Designing a minibinder against a VCBS repeat-containing protein

The target was a VCBS repeat-containing protein from the Parcubacteria group, possibly just one domain of it. Its site combined a patch of strands with neighbouring polar and charged loops.

Target sequence: MNNIDIKPESYPNSINLSSNGVVPVAIFGSNTFDVHQINLSSVTFAHAPIKARGRDRLMTSYEDVNGDGFTDVVIHVITETLQLTPTNTKAELNGFLLDGREIKGSDSVKIVS

Starting binder, 67 residues: NALKKLLKKIKKYPGEDLKNKAEKAIENLEGPNYGDSESFRKMSDEDFIEFEKLLRKALREVKKELQ

Folding the sequences together gives this model.
């Protein structure tokens, strides 16, 4: 289980599924987990892929989100592509490392209309 | 560092028009419609990423001062 944070610096993690925006999700690195080893093309959040940025790029960034000295990755998913319902209270991130090992994380959501 | 200057002004002079604009941007980025405003949709993805990084840093600094 990998540590993630939906909408860093935000709580509750409110999402309007009808929004024309994006949802940012941080995937935290650590002394035992190098976020650069993630196969970003394999990553989904609530069954939606990372937003494309042209043909060969994904809308991601690397920064130390939680201040622990390890690099994290912030992904962005187009809100309207999320496969969530109004009754969902958690959302999952799934994917693989470049070497094929599975990554998986979850965090709370508050679906609004 | 325009966002940092804006946050300092907000703390010094609450109730100004500048404060209202900053609060609206923060509400959009913290609220359920993240990135869903005309100004944010017009940004390139790279500019949006840089802006959200600056905003997150500014929010962490403000939260520390309130503790």
């Amino acid at each position: 289980m990998n540590n993630i944070d939906i909408k860093p610096e935000s709580y509750p993690n409110s999402i309007n599924l009808s929004s024309n925006g994006v949802v940012p999700v941080a995937i935290f690195g650590s002394n035992t987990f190098d976020v650069h080893q993630i196969n970003l093309s394999s990553v989904t959040f609530a069954h939606a892929p990372i937003k494309a940025r042209g043909r060969d790029r994904l809308m991601t960034s690397y920064e130390d989100v939680n201040g622990d000295g390890f690099t994290d990755v912030v992904i962005h998913v187009i809100t309207e592509t999320l496969q969530l319902t109004p009754t969902n209270t958690k959302a999952e991130l799934n994917g693989f490392l470049l070497d094929g090992r599975e990554i998986k994380g979850s965090d709370s959501v508050k679906i609004v209309s | 560092n325009a966002l940092k200057k804006l946050l300092k002004k907000i703390k010094k002079y609450p109730g100004e028009d500048l404060k209202n604009k900053a609060e609206k941007a923060i509400e959009n980025l913290e609220g359920p419609n993240y990135g869903d405003s005309e100004s944010f949709r017009k940004m390139s993805d790279e500019d949006f990423i840089e802006f959200e990084k600056l905003l997150r840093k500014a929010l962490r600094e403000v939260k520390k001062e309130l503790q």

All structures were computed, and each gain or loss of binding reflects a model's prediction rather than a measurement.

Initially, a binder loop spanning E30 to D36 ran along target K7, S10, N16, S19 and V22. The binder's fourth helix, from D45 to K63, crossed target M59 and H76, with charged partners at either end. Each candidate changed the template, meaning the best binder so far, and was compared with it.

1. Checked in silico, Y34→W, R60→H and K63→Y looked like a downgrade. In the loop, W34 kept the backbone hydrogen bond to target V22 but packed only against target P24. On the fourth helix, R60 and K63 had formed salt bridges with target E9, which their replacements only grazed. Losing positive charge beside this glutamate plausibly hurt, and the template stayed.

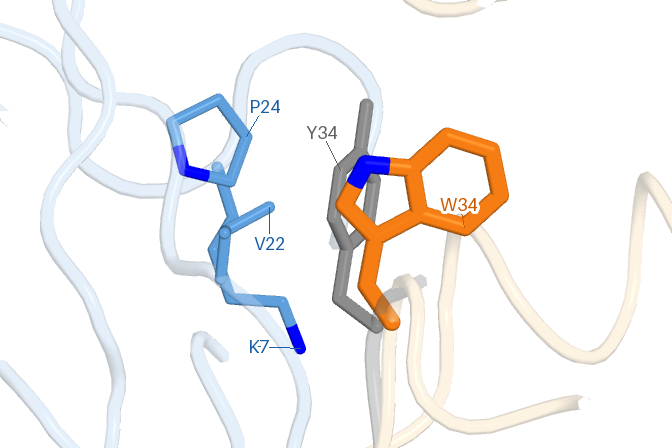
Y34→W near target K7, V22 and P24, with the old side chain gray, the new one orange and target residues blue. These views use one predicted model apiece and draw its polar contacts as dashes; the discussion ignores those that don't recur across predictions.

2. F48→Y, E52→G and K53→D, all on the fourth helix, gave a binder predicted to be worse. Y48 still lay against target M59 but left target V22, and glycine gave up the hydrogen bond and packing with target H76. D53 hydrogen-bonded to target S61 but put negative charge near target E63, a likely repulsion. The changes were dropped.

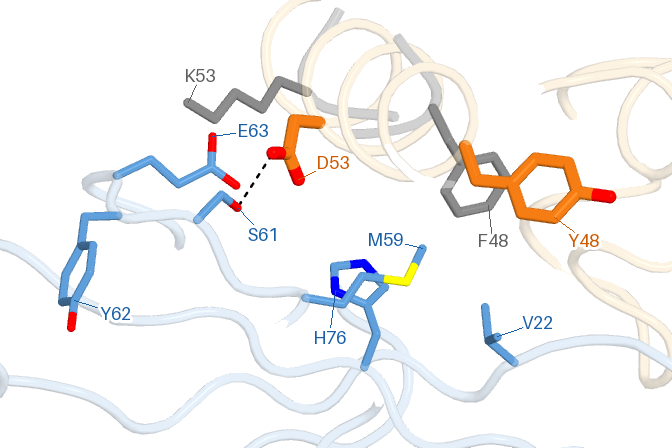
F48→Y and K53→D near target V22, M59, S61, E63 and H76.

3. If D36→T and D45→Q were made, the model suggested, binding would be badly compromised. No reliable pose emerged, so only the old contacts offered clues. Loop residue D36 had hydrogen-bonded to target S19 and the backbone of target N20, while helix residue D45 had formed a salt bridge with target K51. Neutral replacements may have weakened both attachments, and neither was kept.

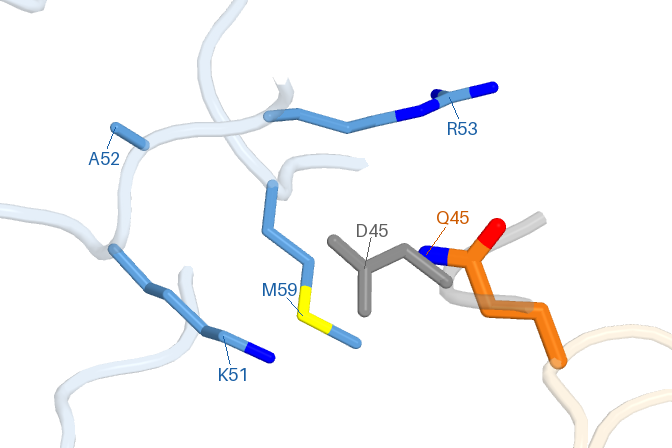
D45→Q, laid onto the template's pose, near target K51, R53 and M59.

4. E30→Y, D45→M, F48→E and R56→K looked like a large downgrade in silico. The model could not place this binder with confidence. The changes removed the charge facing target K51, put an acid against hydrophobic target V22 and M59, and shortened the side chain bridging to target E63. Any of these, or the new loop tyrosine, could have contributed. The template stood.

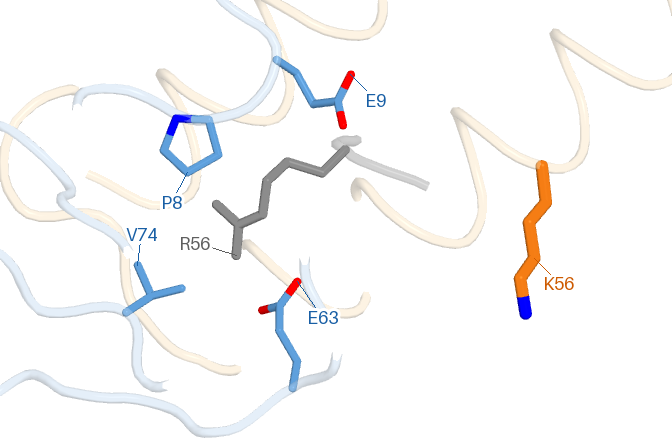
R56→K, laid onto the template's pose, near target P8, E9 and E63.

5. The prediction for E52→Q and R60→E was a worse binder. Although similar to glutamate in size, Q52 did not hold on to target H76. E60 lost the salt bridge with target E9 and only brushed target V65, while binder R56 slipped off target P8. The original charges seemed better suited to this surface and were retained.

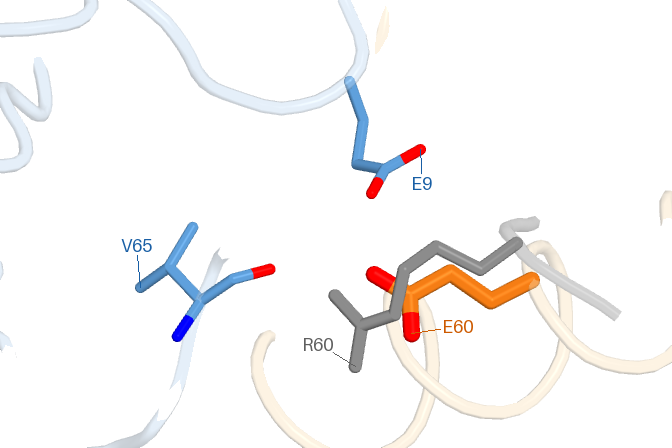
R60→E near target E9 and V65.

6. With D36→E, I49→M and E52→R, predicted binding suffered severely. There was no trustworthy pose to inspect. The changes lengthened the acid at target S19, replaced a branched side chain on target M59 with a flexible one, and reversed the charge at target H76. Reach, shape or charge could each have been responsible, and all were discarded.

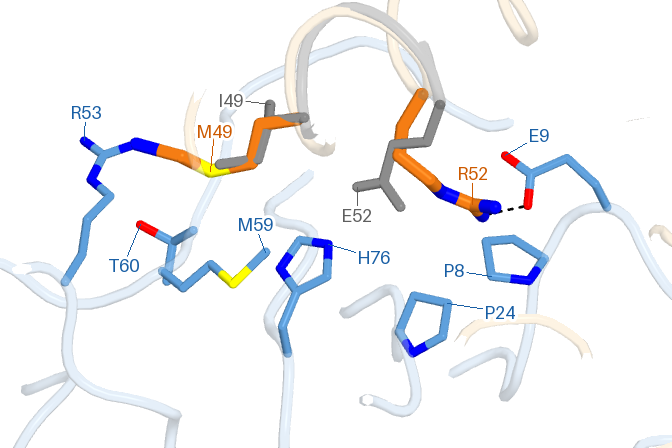
I49→M and E52→R near target P24, R53, M59 and H76.

7. A computational check of Y34→L, R56→Q and R60→Y indicated a large downgrade, with no dependable pose. Y34 had covered target V22 and P24, and the arginines had paired with target E63 and E9. Neither glutamine nor tyrosine can form a salt bridge, so the helix probably lost much of its attraction to this acidic patch. The template was unchanged.

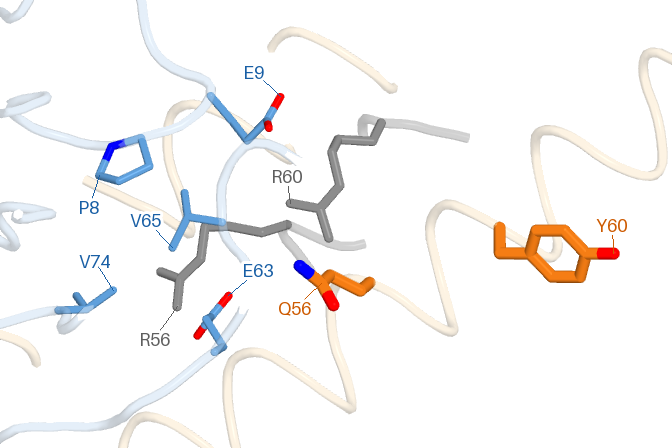
R60→Y and R56→Q, laid onto the template's pose, near target P8, E9, E63 and V65.

8. R41→L, D45→L and I49→T probably made a far worse binder, according to the model, and left its placement uncertain. R41, in the third helix, had scarcely reached target N20. The likelier costs were leucine's inability to pair with target K51 and a smaller, more polar side chain against target M59. None was carried forward.

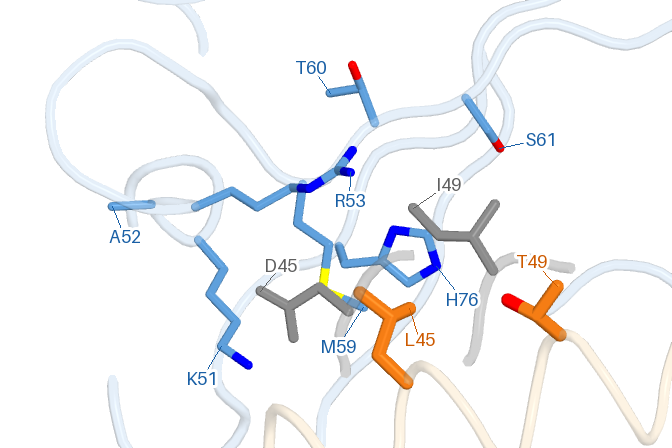
D45→L and I49→T, laid onto the template's pose, near target K51, R53 and M59.

9. Introducing Y34→D, D45→Y, R56→Y and R60→N was expected to compromise binding heavily. No convincing complex was found. An acid replaced the ring on target V22 and P24, and the helix lost charged partners for target K51, E63 and E9. So broad a disruption said little about any one position, and the template remained.

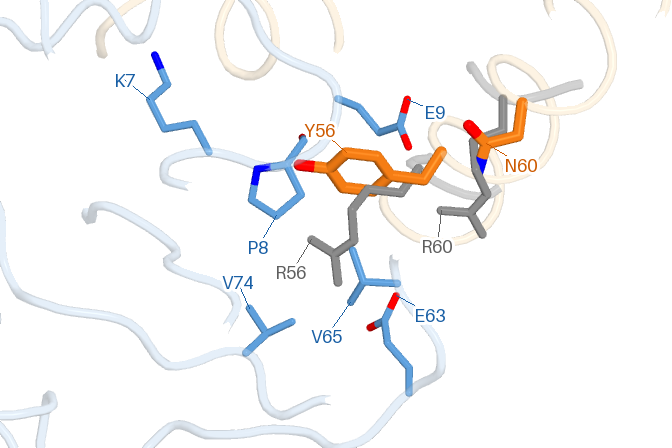
R56→Y and R60→N, laid onto the template's pose, near target P8, E9, E63 and V65.

10. Tested in silico, G31→I, N33→D and V62→A looked like an upgrade. G31 had offered only a backbone hydrogen bond to target K7, whereas I31 hydrogen-bonded through the backbone and packed with both target K7 and S10. Position 33 switched its hydrogen bond from target N16 to S19, binder E30 gained one to target S14, and binder P32 gave up several contacts. Position 62 had no stable target contact either way. The loop may have found a snugger fit, though no single change could be credited. This became the template.

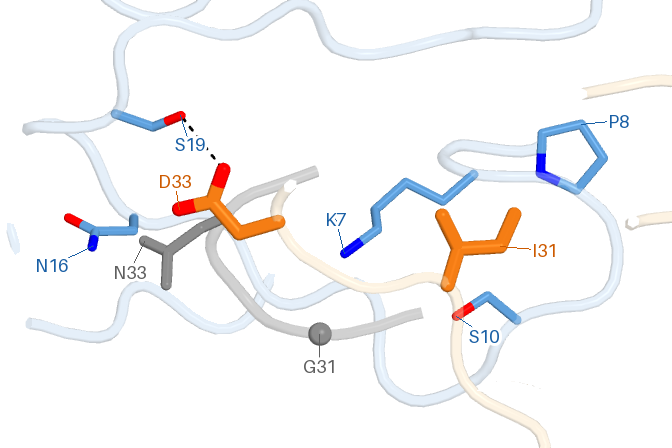
G31→I and N33→D near target K7, S10, N16 and S19, with the old binder laid onto the new pose.

11. E30→P and E52→V yielded a much worse predicted binder, without a credible pose. Proline could not replace the glutamate's hydrogen bond to target S14 and may have constrained the loop. Valine was short and nonpolar where E52 had hydrogen-bonded to target H76. Both were set aside.

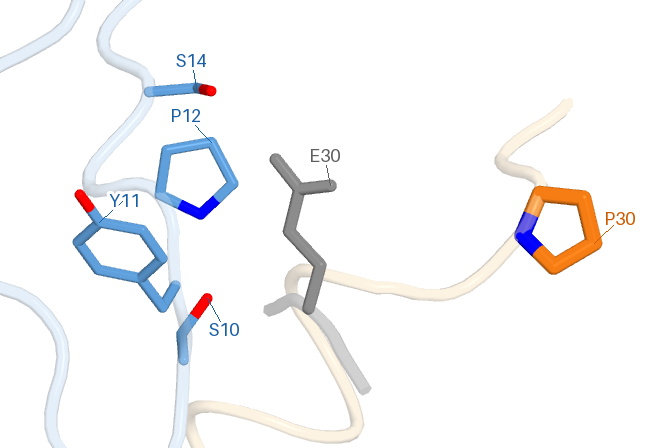
E30→P, laid onto the template's pose, near target S10, P12 and S14.

12. With A22→V and F48→M in place, binding was predicted to improve. Binder position 22, in the second helix, made no lasting target contact before or after. M48 kept the packing on target M59 but lost target V22, while binder G35 gained a backbone hydrogen bond to target S19. These contacts did not clearly explain the gain. Both changes entered the template.

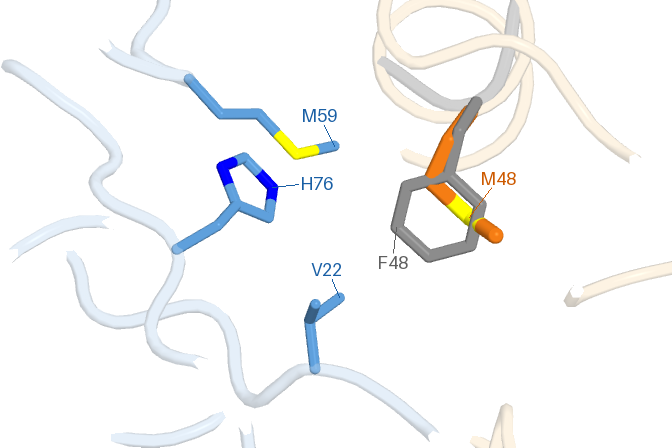
F48→M near target V22, M59 and H76.

13. I31→T, E52→A and R56→Q came out of the computation as a large downgrade, with no reliable placement. Threonine offered less nonpolar surface to target K7 and S10, alanine could not hydrogen-bond to target H76, and glutamine lacked the charge for target E63. Loop and helix may have loosened together, and the template was kept.

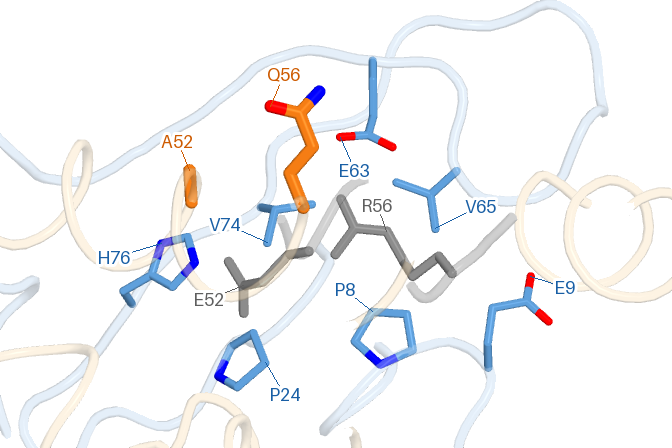
R56→Q and E52→A, laid onto the template's pose, near target P8, E9, E63 and H76.

14. K9→L, I26→L and M48→F were forecast to give a far worse binder. Binder positions 9 and 26, in the first and second helices, stayed clear of the target. The restored F48 packed against target V22, M59 and H76, while binder G35 lost its bond to target S19. The contacts hardly accounted for so large a drop, which might have arisen within the binder's fold. The candidate was dropped.

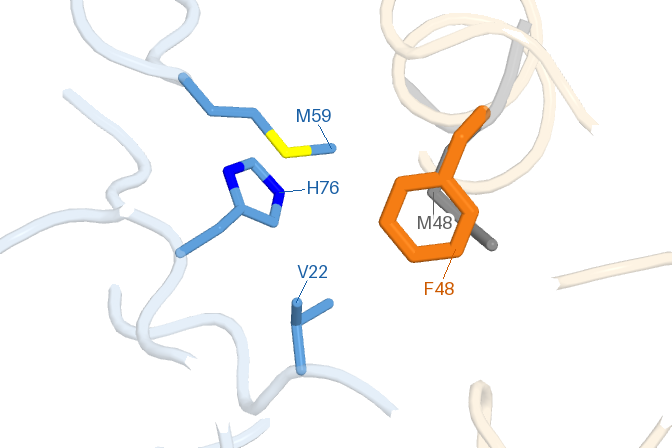
M48→F near target V22, M59 and H76.

15. If L6→K, K9→L, S37→T and M48→F were made, predicted binding would improve. Positions 6 and 9 in the first helix and 37 in the loop had no steady contact with the target. F48 regained target V22, and binder F40, I49 and K63 added packing on target G21, H76 and E9 respectively, although G35 again lost its bond. Candidate 14 shared K9→L and M48→F, so the contrast pointed to I26→L hurting there, L6→K or S37→T helping here, or both. This became the template.

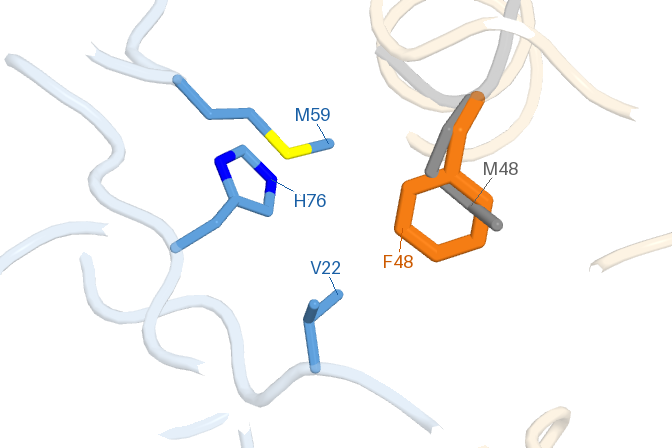
M48→F beside target V22, M59 and H76.

16. Checked computationally, I31→V and K53→R looked like a large downgrade. V31 still packed on target K7 and S10 but lost the backbone hydrogen bond to the former, and binder E30 lost its bond to target S14. R53 on the binder touched target E63 without the lysine's salt bridge. Even these conservative changes apparently disturbed the fit, and neither was adopted.

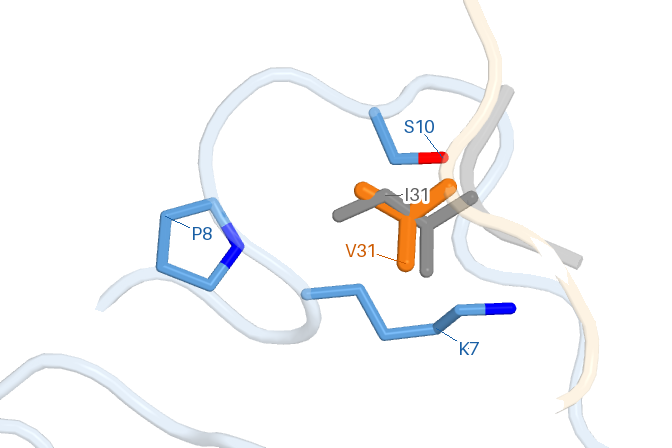
I31→V near target K7, P8 and S10.

17. The forecast for I31→W, D33→Y and E52→S was a much worse binder. W31 hydrogen-bonded through the backbone to target E9 and S10 but lost the isoleucine's packing. Y33 traded the hydrogen bond to target S19 for packing on target K7 and P24, and S52 fell short of target P24 and H76. The new aromatic contacts seemingly did not repay these losses, so the template held.

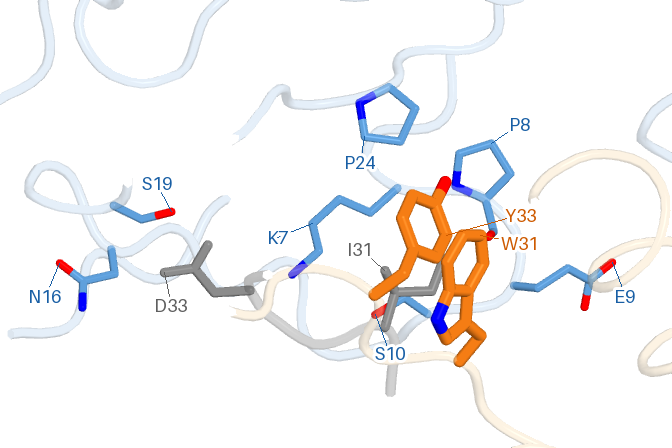
I31→W and D33→Y near target K7, E9, S10, S19 and P24.

18. Making I31→L, D45→E and R56→Q was predicted to impair binding severely, and the pose was left unresolved. Leucine altered the branching against target K7 and S10, glutamate kept the charge facing target K51 but added length, and glutamine removed the charge facing target E63. Their effects could not be separated, and none was kept.

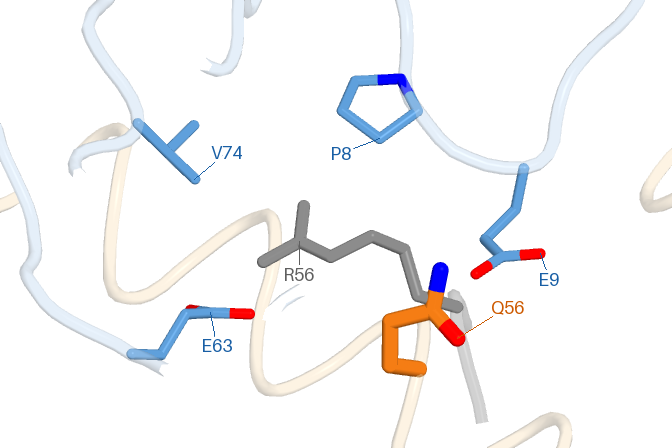
R56→Q, laid onto the template's pose, near target P8, E9 and E63.

The best design overall was candidate 15, which carried L6→K, K9→L, A22→V, G31→I, N33→D, S37→T and V62→A, with position 48 back to phenylalanine. Its interface was modelled with confidence, and it was predicted to bind far better than the start.

Final sequence: NALKKKLKLIKKYPGEDLKNKVEKAIENLEIPDYGDTESFRKMSDEDFIEFEKLLRKALREAKKELQ

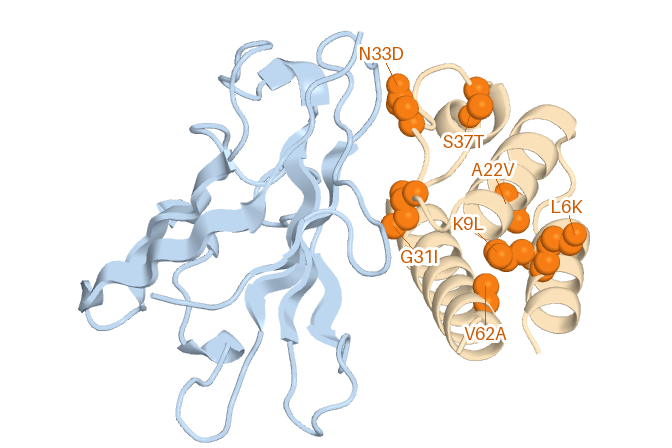
The final complex, with the target pale blue, the binder pale orange and side chains that differ from the start as orange spheres.

Changes always came in groups, so the lessons for individual positions remained inferences. In the binder's loop, the predictions favored isoleucine at 31 against target K7 and S10, flanked by E30 and D33 as hydrogen-bond partners for target S14 and S19. In the middle of the fourth helix, they favored hydrophobic side chains on target M59, with phenylalanine or methionine at 48 and isoleucine at 49, and a glutamate at 52 to reach target H76. Around these, they favored complementary charges: binder D45 for target K51, binder K53 and R56 for target E63, and binder R60 and K63 for target E9.

The predictions argued against removing or reversing those charges, putting an acid at 48, shortening the side chain at 52, or replacing I31, even with a close relative. Candidates that replaced binder Y34 or D36 also fared worse, although neither residue was among the final design's main contacts. Substitutions away from the interface also called for care, since they could accompany large predicted shifts in binding.